# Minibinder design against a bacterial HepT-like domain-containing protein

The target is a HepT-like domain-containing protein from bacteria.

Target sequence: MDSGVKRKIEFEITQLDQLLSDAEPLLALCKIKVPDFVELSAAALCLHSFYNGVENILLLIVKQIDAEIPIGDKWHKKLLDRAFEQTNLRTAVFREDFKEKISEYLNFRHFVRHAYSFKLKWTEIEDLVVNMEEIWAVLKEELNLFMKNN

Starting minibinder sequence: DEDDDDEEEDEEFKEKIRELIEELERIVSRQPKSVLQLVIKLLRRMVSDDGDEGVLEFLRDLLKDLLAYVRRERAR

Predicted starting complex, target first:
Amino acid sequence: MDSGVKRKIEFEITQLDQLLSDAEPLLALCKIKVPDFVELSAAALCLHSFYNGVENILLLIVKQIDAEIPIGDKWHKKLLDRAFEQTNLRTAVFREDFKEKISEYLNFRHFVRHAYSFKLKWTEIEDLVVNMEEIWAVLKEELNLFMKNN
Amino acid sequence: DEDDDDEEEDEEFKEKIRELIEELERIVSRQPKSVLQLVIKLLRRMVSDDGDEGVLEFLRDLLKDLLAYVRRERAR
């Protein structure tokens, strides 16, 4: 992997680390009480920003290594699917075990685009919010291993 | 030309959203470590990073509701 692309990926990792660090008091609060309207809004924005950050990393990888980026209405799904595929040019980015859980964060992104924001209920996003830090820790380990092996 | 027009329209829409963010920030500035400050930070990041019209429409609608909420709470 080109060292310039590796540095861009490392920058995006630090941006995600910062996102979750900034959100840490909110995420801690959400584990002990039901968030109010403002807190729920912040949690939804954090979920969206989190997936966008992960997706930006995947875009860097497929653009630089695969030399082809997904296009069309379902490109977000196609891009995520590529993360679990081994190719002649690279290993899988993430282990298959994580596919269903990561897909839940993508599904939330699609839901936001098609639903009025005030239809969201805490019970519908609680699992995503309370597990986000752990999921990021796992994905970061997978990304570091990927960069070492490719 | 069409590519230029599309980019100009996106930037105009983003600028309207930034104006709503600034209005929210003026109301909230007296509470620097509130959840609303985190919201403002996240909104700015998303407007800068995202060009998806559906996401930008979501942000605009959320901002209008956040402004209404904060104004109502301050009127108490």

All structures and effects on binding described here come from computational prediction, not from laboratory measurement.

## Mutant 1: L38W/D52E

In the starting binder, L38 on helix 2 rests against target D22, A23 and L26, and loop residue D52 forms a salt bridge with target R113. With L38W/D52E, predicted affinity falls sharply, and the starting design remains the running best. The model cannot place this mutant reliably, so its contacts are unknown. Tryptophan may be too bulky, or the longer acid may misalign the salt bridge.

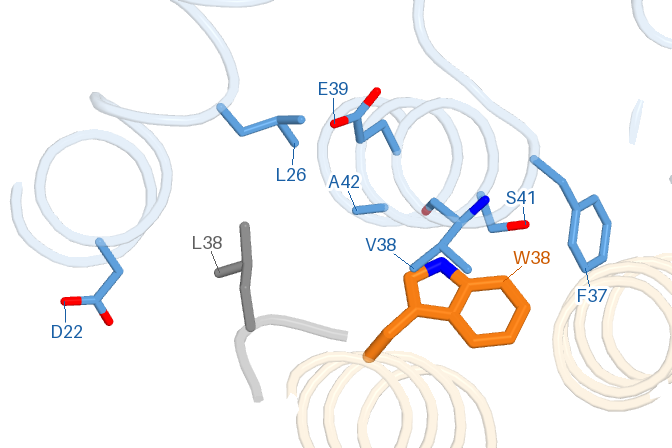
L38W overlaid on the earlier pose near target D22, L26 and A42, with the old side chain gray, the new one orange and target residues blue. Dashes in these pictures mark polar contacts in a single prediction; a bond that most other predictions lack is treated as absent in the text.

## Mutant 2: V55L

Binder V55, on helix 3, lies against target H48. V55L is predicted to impair binding and is dropped. Leucine keeps H48 and reaches target R109, while binder D52 gains a hydrogen bond to target H76. These added contacts do not explain the decline, though leucine's branching, farther from the backbone, may fit poorly.

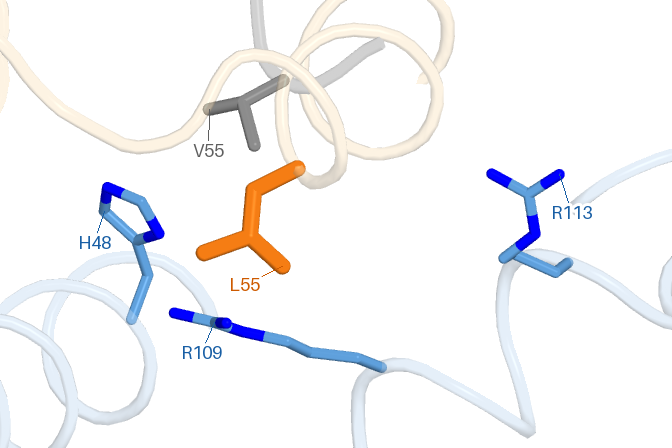
V55L with target H48, R109 and R113.

## Mutant 3: F58W

Binder F58, on helix 3, contacts target V112. Predicted affinity rises with F58W, which becomes the running best. Tryptophan retains V112 and also meets target A44, L45 and H48. Its larger ring system probably covers a mostly nonpolar surface that phenylalanine leaves unfilled, linking two helical stretches of the target.

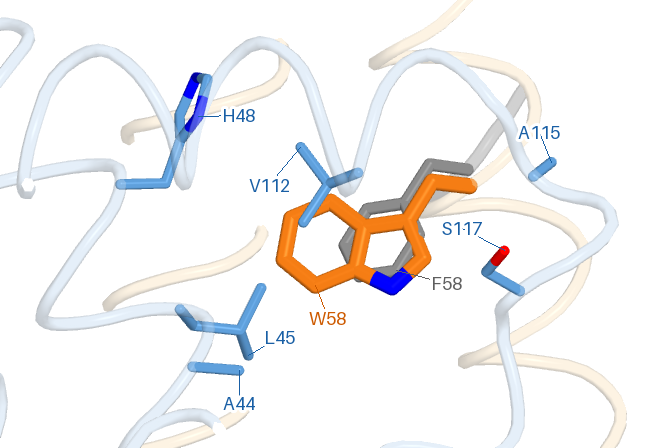
F58W with target A44, L45, H48 and V112.

## Mutant 4: S29A/R45K

Binder S29 sits in a loop with no lasting target contact, and R45 on helix 2 only grazes target Q15 and L19. S29A/R45K leaves predicted affinity about level and is not kept. Neither new residue engages the target consistently, which suggests that the old ones contribute little.

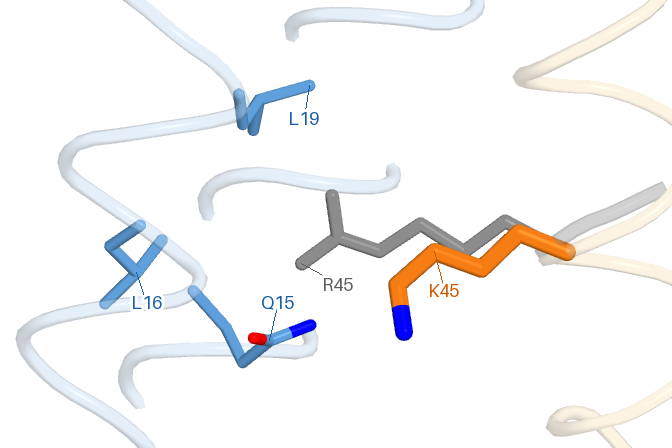
R45K near target Q15, L16 and L19.

## Mutant 5: R30G/V55I

Binder loop residue R30 makes no persistent target contact, while V55 touches target H48 and R113 in the running best. R30G/V55I is predicted to improve binding, and both replacements are carried forward.

G30 also stays clear of the target, and I55 adds target R109 to valine's contacts. Leucine reached R109 too, so that contact alone is no explanation. Isoleucine keeps valine's branching next to the backbone and may fit better, but glycine could instead be helping the loop turn. The two effects cannot be separated.

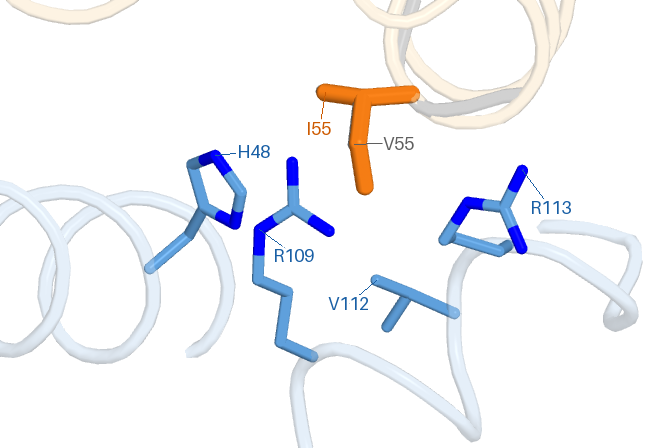
V55I with target H48, R109, V112 and R113.

## Mutant 6: R45I/D65E

Binder R45 brushes target Q15, and D65 on helix 3 touches target F37 and hydrogen-bonds to S117. Predicted affinity hardly moves with R45I/D65E, so the running best stands. I45 finds no stable partner, and E65 keeps F37 but loses the hydrogen bond, which therefore seems dispensable.

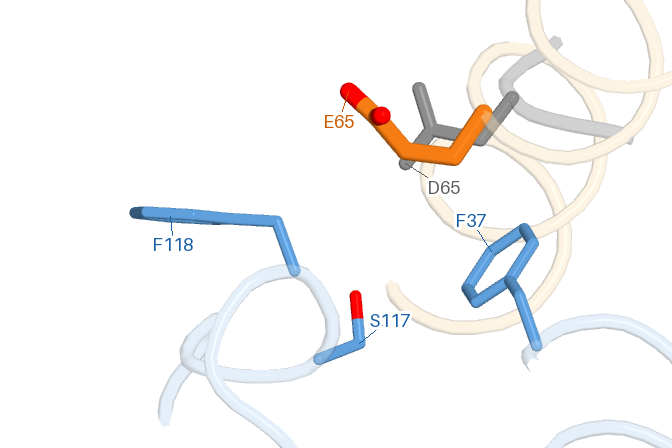
D65E near target F37, S117 and F118.

## Mutant 7: L36I/D65E

Binder L36, on helix 2, leans on target V38, and D65 again contacts target F37 and S117. L36I/D65E is predicted to bind about as well as the running best and is set aside. I36 preserves the V38 contact, while E65 touches F37 and F118 without the S117 hydrogen bond. Both positions appear to tolerate conservative replacements.

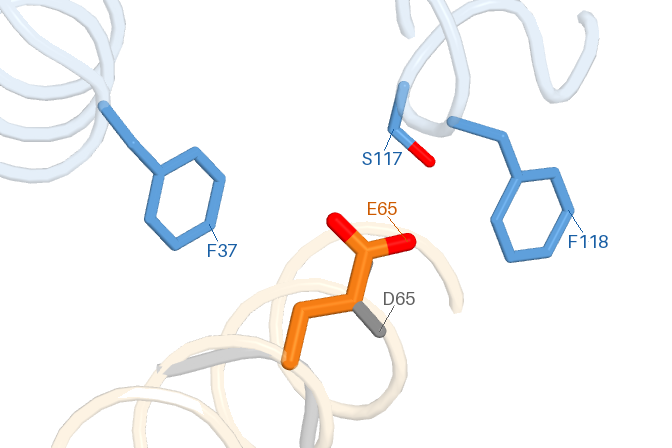
D65E, from the L36I/D65E mutant, near target F37, S117 and F118.

## Mutant 8: L36M/L59G

Binder L36 contacts target V38, while L59 on helix 3 only skims target L45. With L36M/L59G, predicted affinity rises, making this the new running best.

M36 still meets V38, and G59 has no regular target contact. Elsewhere, binder R45 settles against target L19 and binder D50 against target H48. Binder M46 leaves target L45, binder D65 leaves target F37, and binder D52 loses a salt bridge to target R109. Flexible methionine or the space freed by glycine may let the helices reseat, but the contacts single out neither.

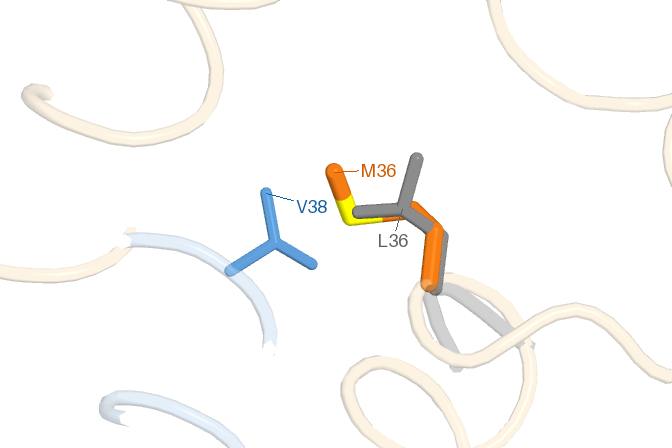
L36M beside target V38.

## Mutant 9: R45Q/L62Q

Binder R45 now contacts target L19, and L62 on helix 3 sits against target S41 and L45. R45Q/L62Q is predicted to impair binding and is discarded.

Q45 has only a marginal contact with target S49, and Q62 with target S41. Binder L38 also loses target D22, and gains elsewhere, including binder W58 with target F108, do not compensate. Since position 45 tolerated earlier replacements, the likelier cause is a polar amide replacing the leucine that covers target L45.

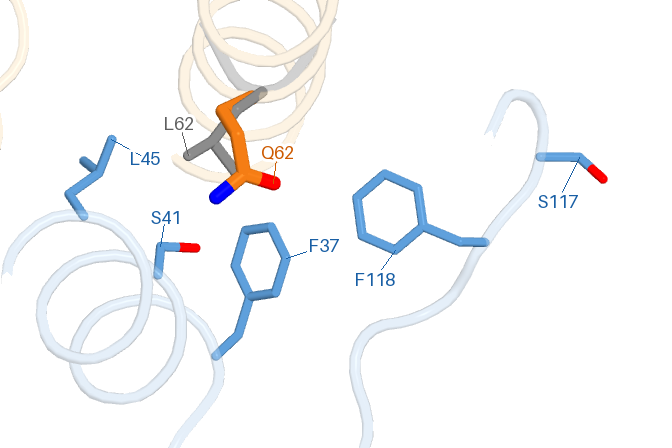
L62Q near target F37, S41 and L45.

## Mutant 10: V39A

Binder V39, on helix 2, faces target A42. V39A leaves predicted affinity essentially unchanged and is not adopted. Alanine still reaches A42, while binder D65 and L66 pick up target F37 and V38, respectively. A small nonpolar side chain seems sufficient here.

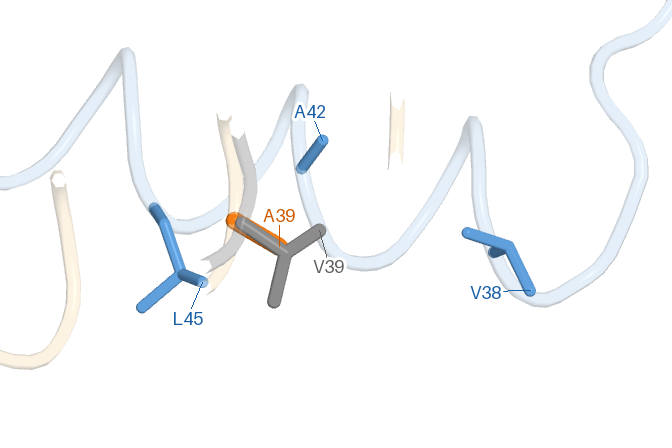
V39A with target V38, A42 and L45.

## Mutant 11: V35G

Binder V35, on helix 2, contacts target V38 and E39. Predicted affinity holds steady with V35G, and the running best is retained. Glycine only brushes target V38 and A42. However, binder L38 trades target D22 for A42, and binder V39 gains target S41 and L45, so repacking may offset the missing side chain.

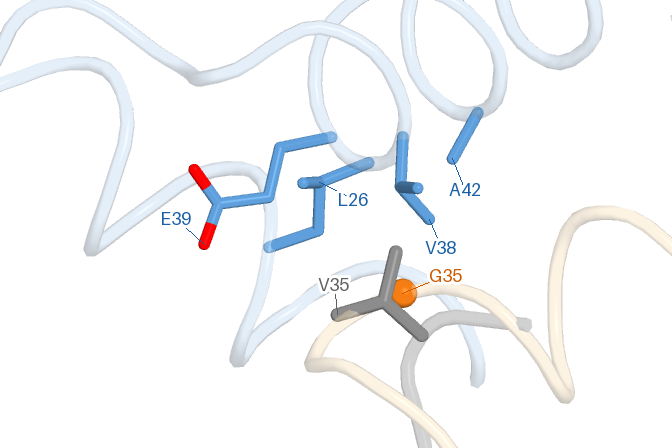
V35G near target L26, V38, E39 and A42.

## Mutant 12: L42Y/D61E

Binder L42, on helix 2, lies against target L45 and C46, whereas D61 on helix 3 has no consistent target partner. L42Y/D61E makes no clear difference to predicted affinity and is not kept.

Y42 retains both contacts, reaches target L19 and hydrogen-bonds to its backbone. Binder E61 and E57 both meet target Y116. There is apparently room for an aromatic ring at 42, but the cost of stripping water from polar groups may cancel the added contacts.

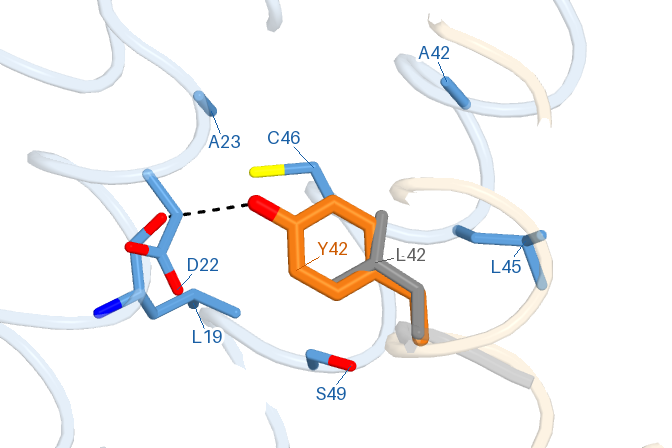
L42Y with target L19, L45 and C46.

## Mutant 13: M46Q/D50S

Binder M46, on helix 2, touches target H48. Binder loop residue D50 hydrogen-bonds to the same histidine and forms a salt bridge with target R109. With M46Q/D50S, predicted affinity stays about the same, and the running best is unchanged.

S50 disengages from the target, but Q46 now hydrogen-bonds to H48, and binder D52 regains its salt bridge with R109. Neighboring residues thus seem able to take over D50's polar roles.

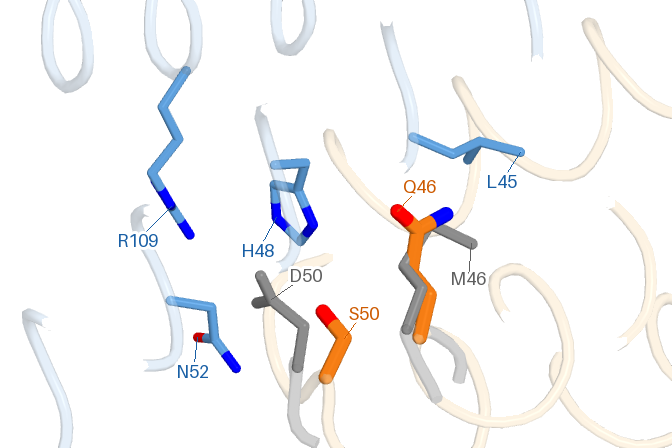
M46Q and D50S near target H48, N52 and R109.

## Mutant 14: L42M/L66E

Binder L42 contacts target L45 and C46, and L66 on helix 3 rests on target F37. Predicted affinity falls steeply with L42M/L66E, and the pair is rejected.

The binder shifts on the target. M42 keeps leucine's contacts and adds target L19 and A42, but E66 leaves F37. Binder M36 also loses target V38, and binder D50 loses its hydrogen bond to target H48. A charged carboxylate is a poor substitute for leucine against a phenyl ring, making L66E the stronger suspect, although L42M may contribute.

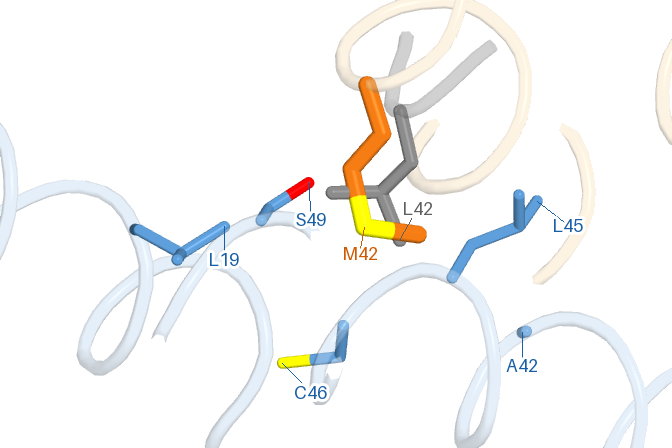
L42M with target L19, A42, L45 and C46.

## Mutant 15: D61T/L66E

Binder D61 has no lasting target contact, while L66 contacts target F37. D61T/L66E is predicted to impair binding severely and is not carried forward. No dependable bound structure emerges from which to read contacts. L66E is shared with mutant 14, which strengthens the inference that F37 needs a nonpolar partner, though this replacement is never tested alone.

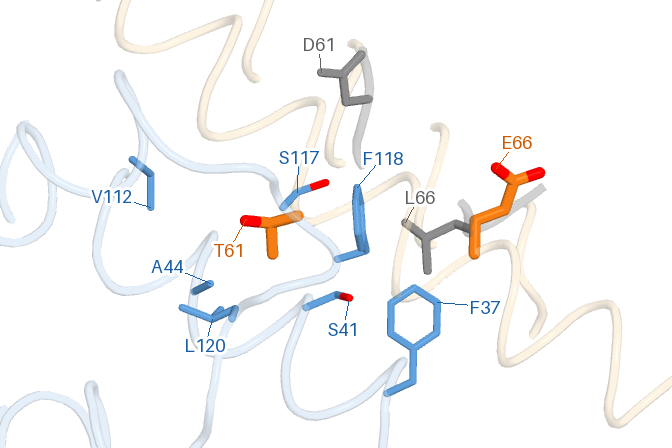
L66E and D61T overlaid on the earlier pose near target F37, S41, S117 and F118.

## Mutant 16: V39T/L62W

Binder V39 contacts target A42, and binder L62 contacts target S41 and L45. With V39T/L62W, predicted affinity falls a long way, so the running best stays.

T39 only grazes target V38, A42 and L45. W62 hydrogen-bonds to target S41 and reaches F118 but leaves L45, while binder M46 and D50 both lose target H48. Like glutamine, tryptophan fails to preserve the L45 contact, and its bulk may disturb the neighboring interface. Threonine's hydroxyl could also be unwelcome in this nonpolar area.

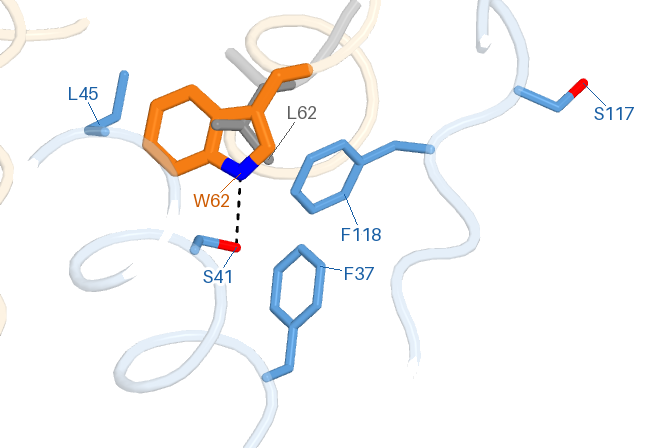
L62W with target S41, L45 and F118.

## The best design

The best design overall is mutant 8, which carries R30G/L36M/V55I/F58W/L59G. Its predicted affinity is far above that of the starting design, and its interface is modelled with confidence.

Final sequence: DEDDDDEEEDEEFKEKIRELIEELERIVSGQPKSVMQLVIKLLRRMVSDDGDEGILEWGRDLLKDLLAYVRRERAR

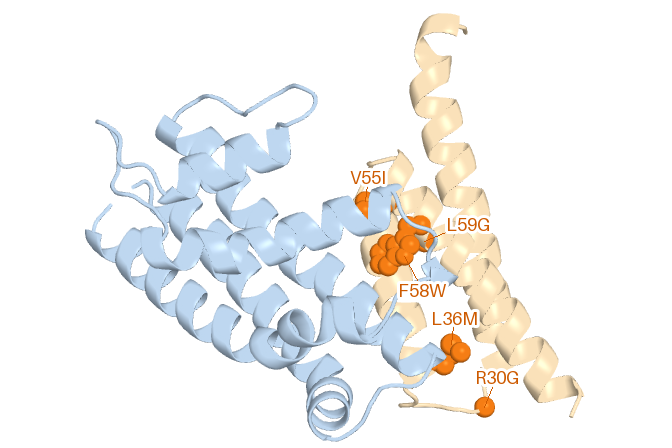
The whole final complex, with the target pale blue, the binder pale orange and side chains that differ from the start as orange spheres.

## What the predictions favor

The predictions favor a largely nonpolar face, formed by binder helices 2 and 3, over the target helix running from F37 to H48. The clearest preference is tryptophan at binder 58, spanning target A44, L45, H48 and V112. Leucine appears to suit binder 62, against target S41 and L45, and binder 66, against target F37, which binder Y69 also touches. On helix 2, binder L38 covers target A23 and L26, and a large hydrophobic residue at 42 covers target L45 and C46. Isoleucine at binder 55 and methionine at 36 belong to favored pairs, each with a glycine that may share the credit.

Around this core, binder K41, D50 and D52 pair with target D22, R109 and R113, respectively, although D50 looks replaceable when binder 46 can hydrogen-bond to target H48. Binder 35 and 39 accept smaller residues, and 45 and 65 show little preference among those tried.

The predictions argue against leucine at binder 55 and, on evidence from paired replacements, against glutamate at 66, glutamine or tryptophan at 62, and L38W/D52E. Extra contacts alone do not reliably raise predicted affinity, and the safer course is to keep target F37 and L45 covered by well-fitting nonpolar side chains.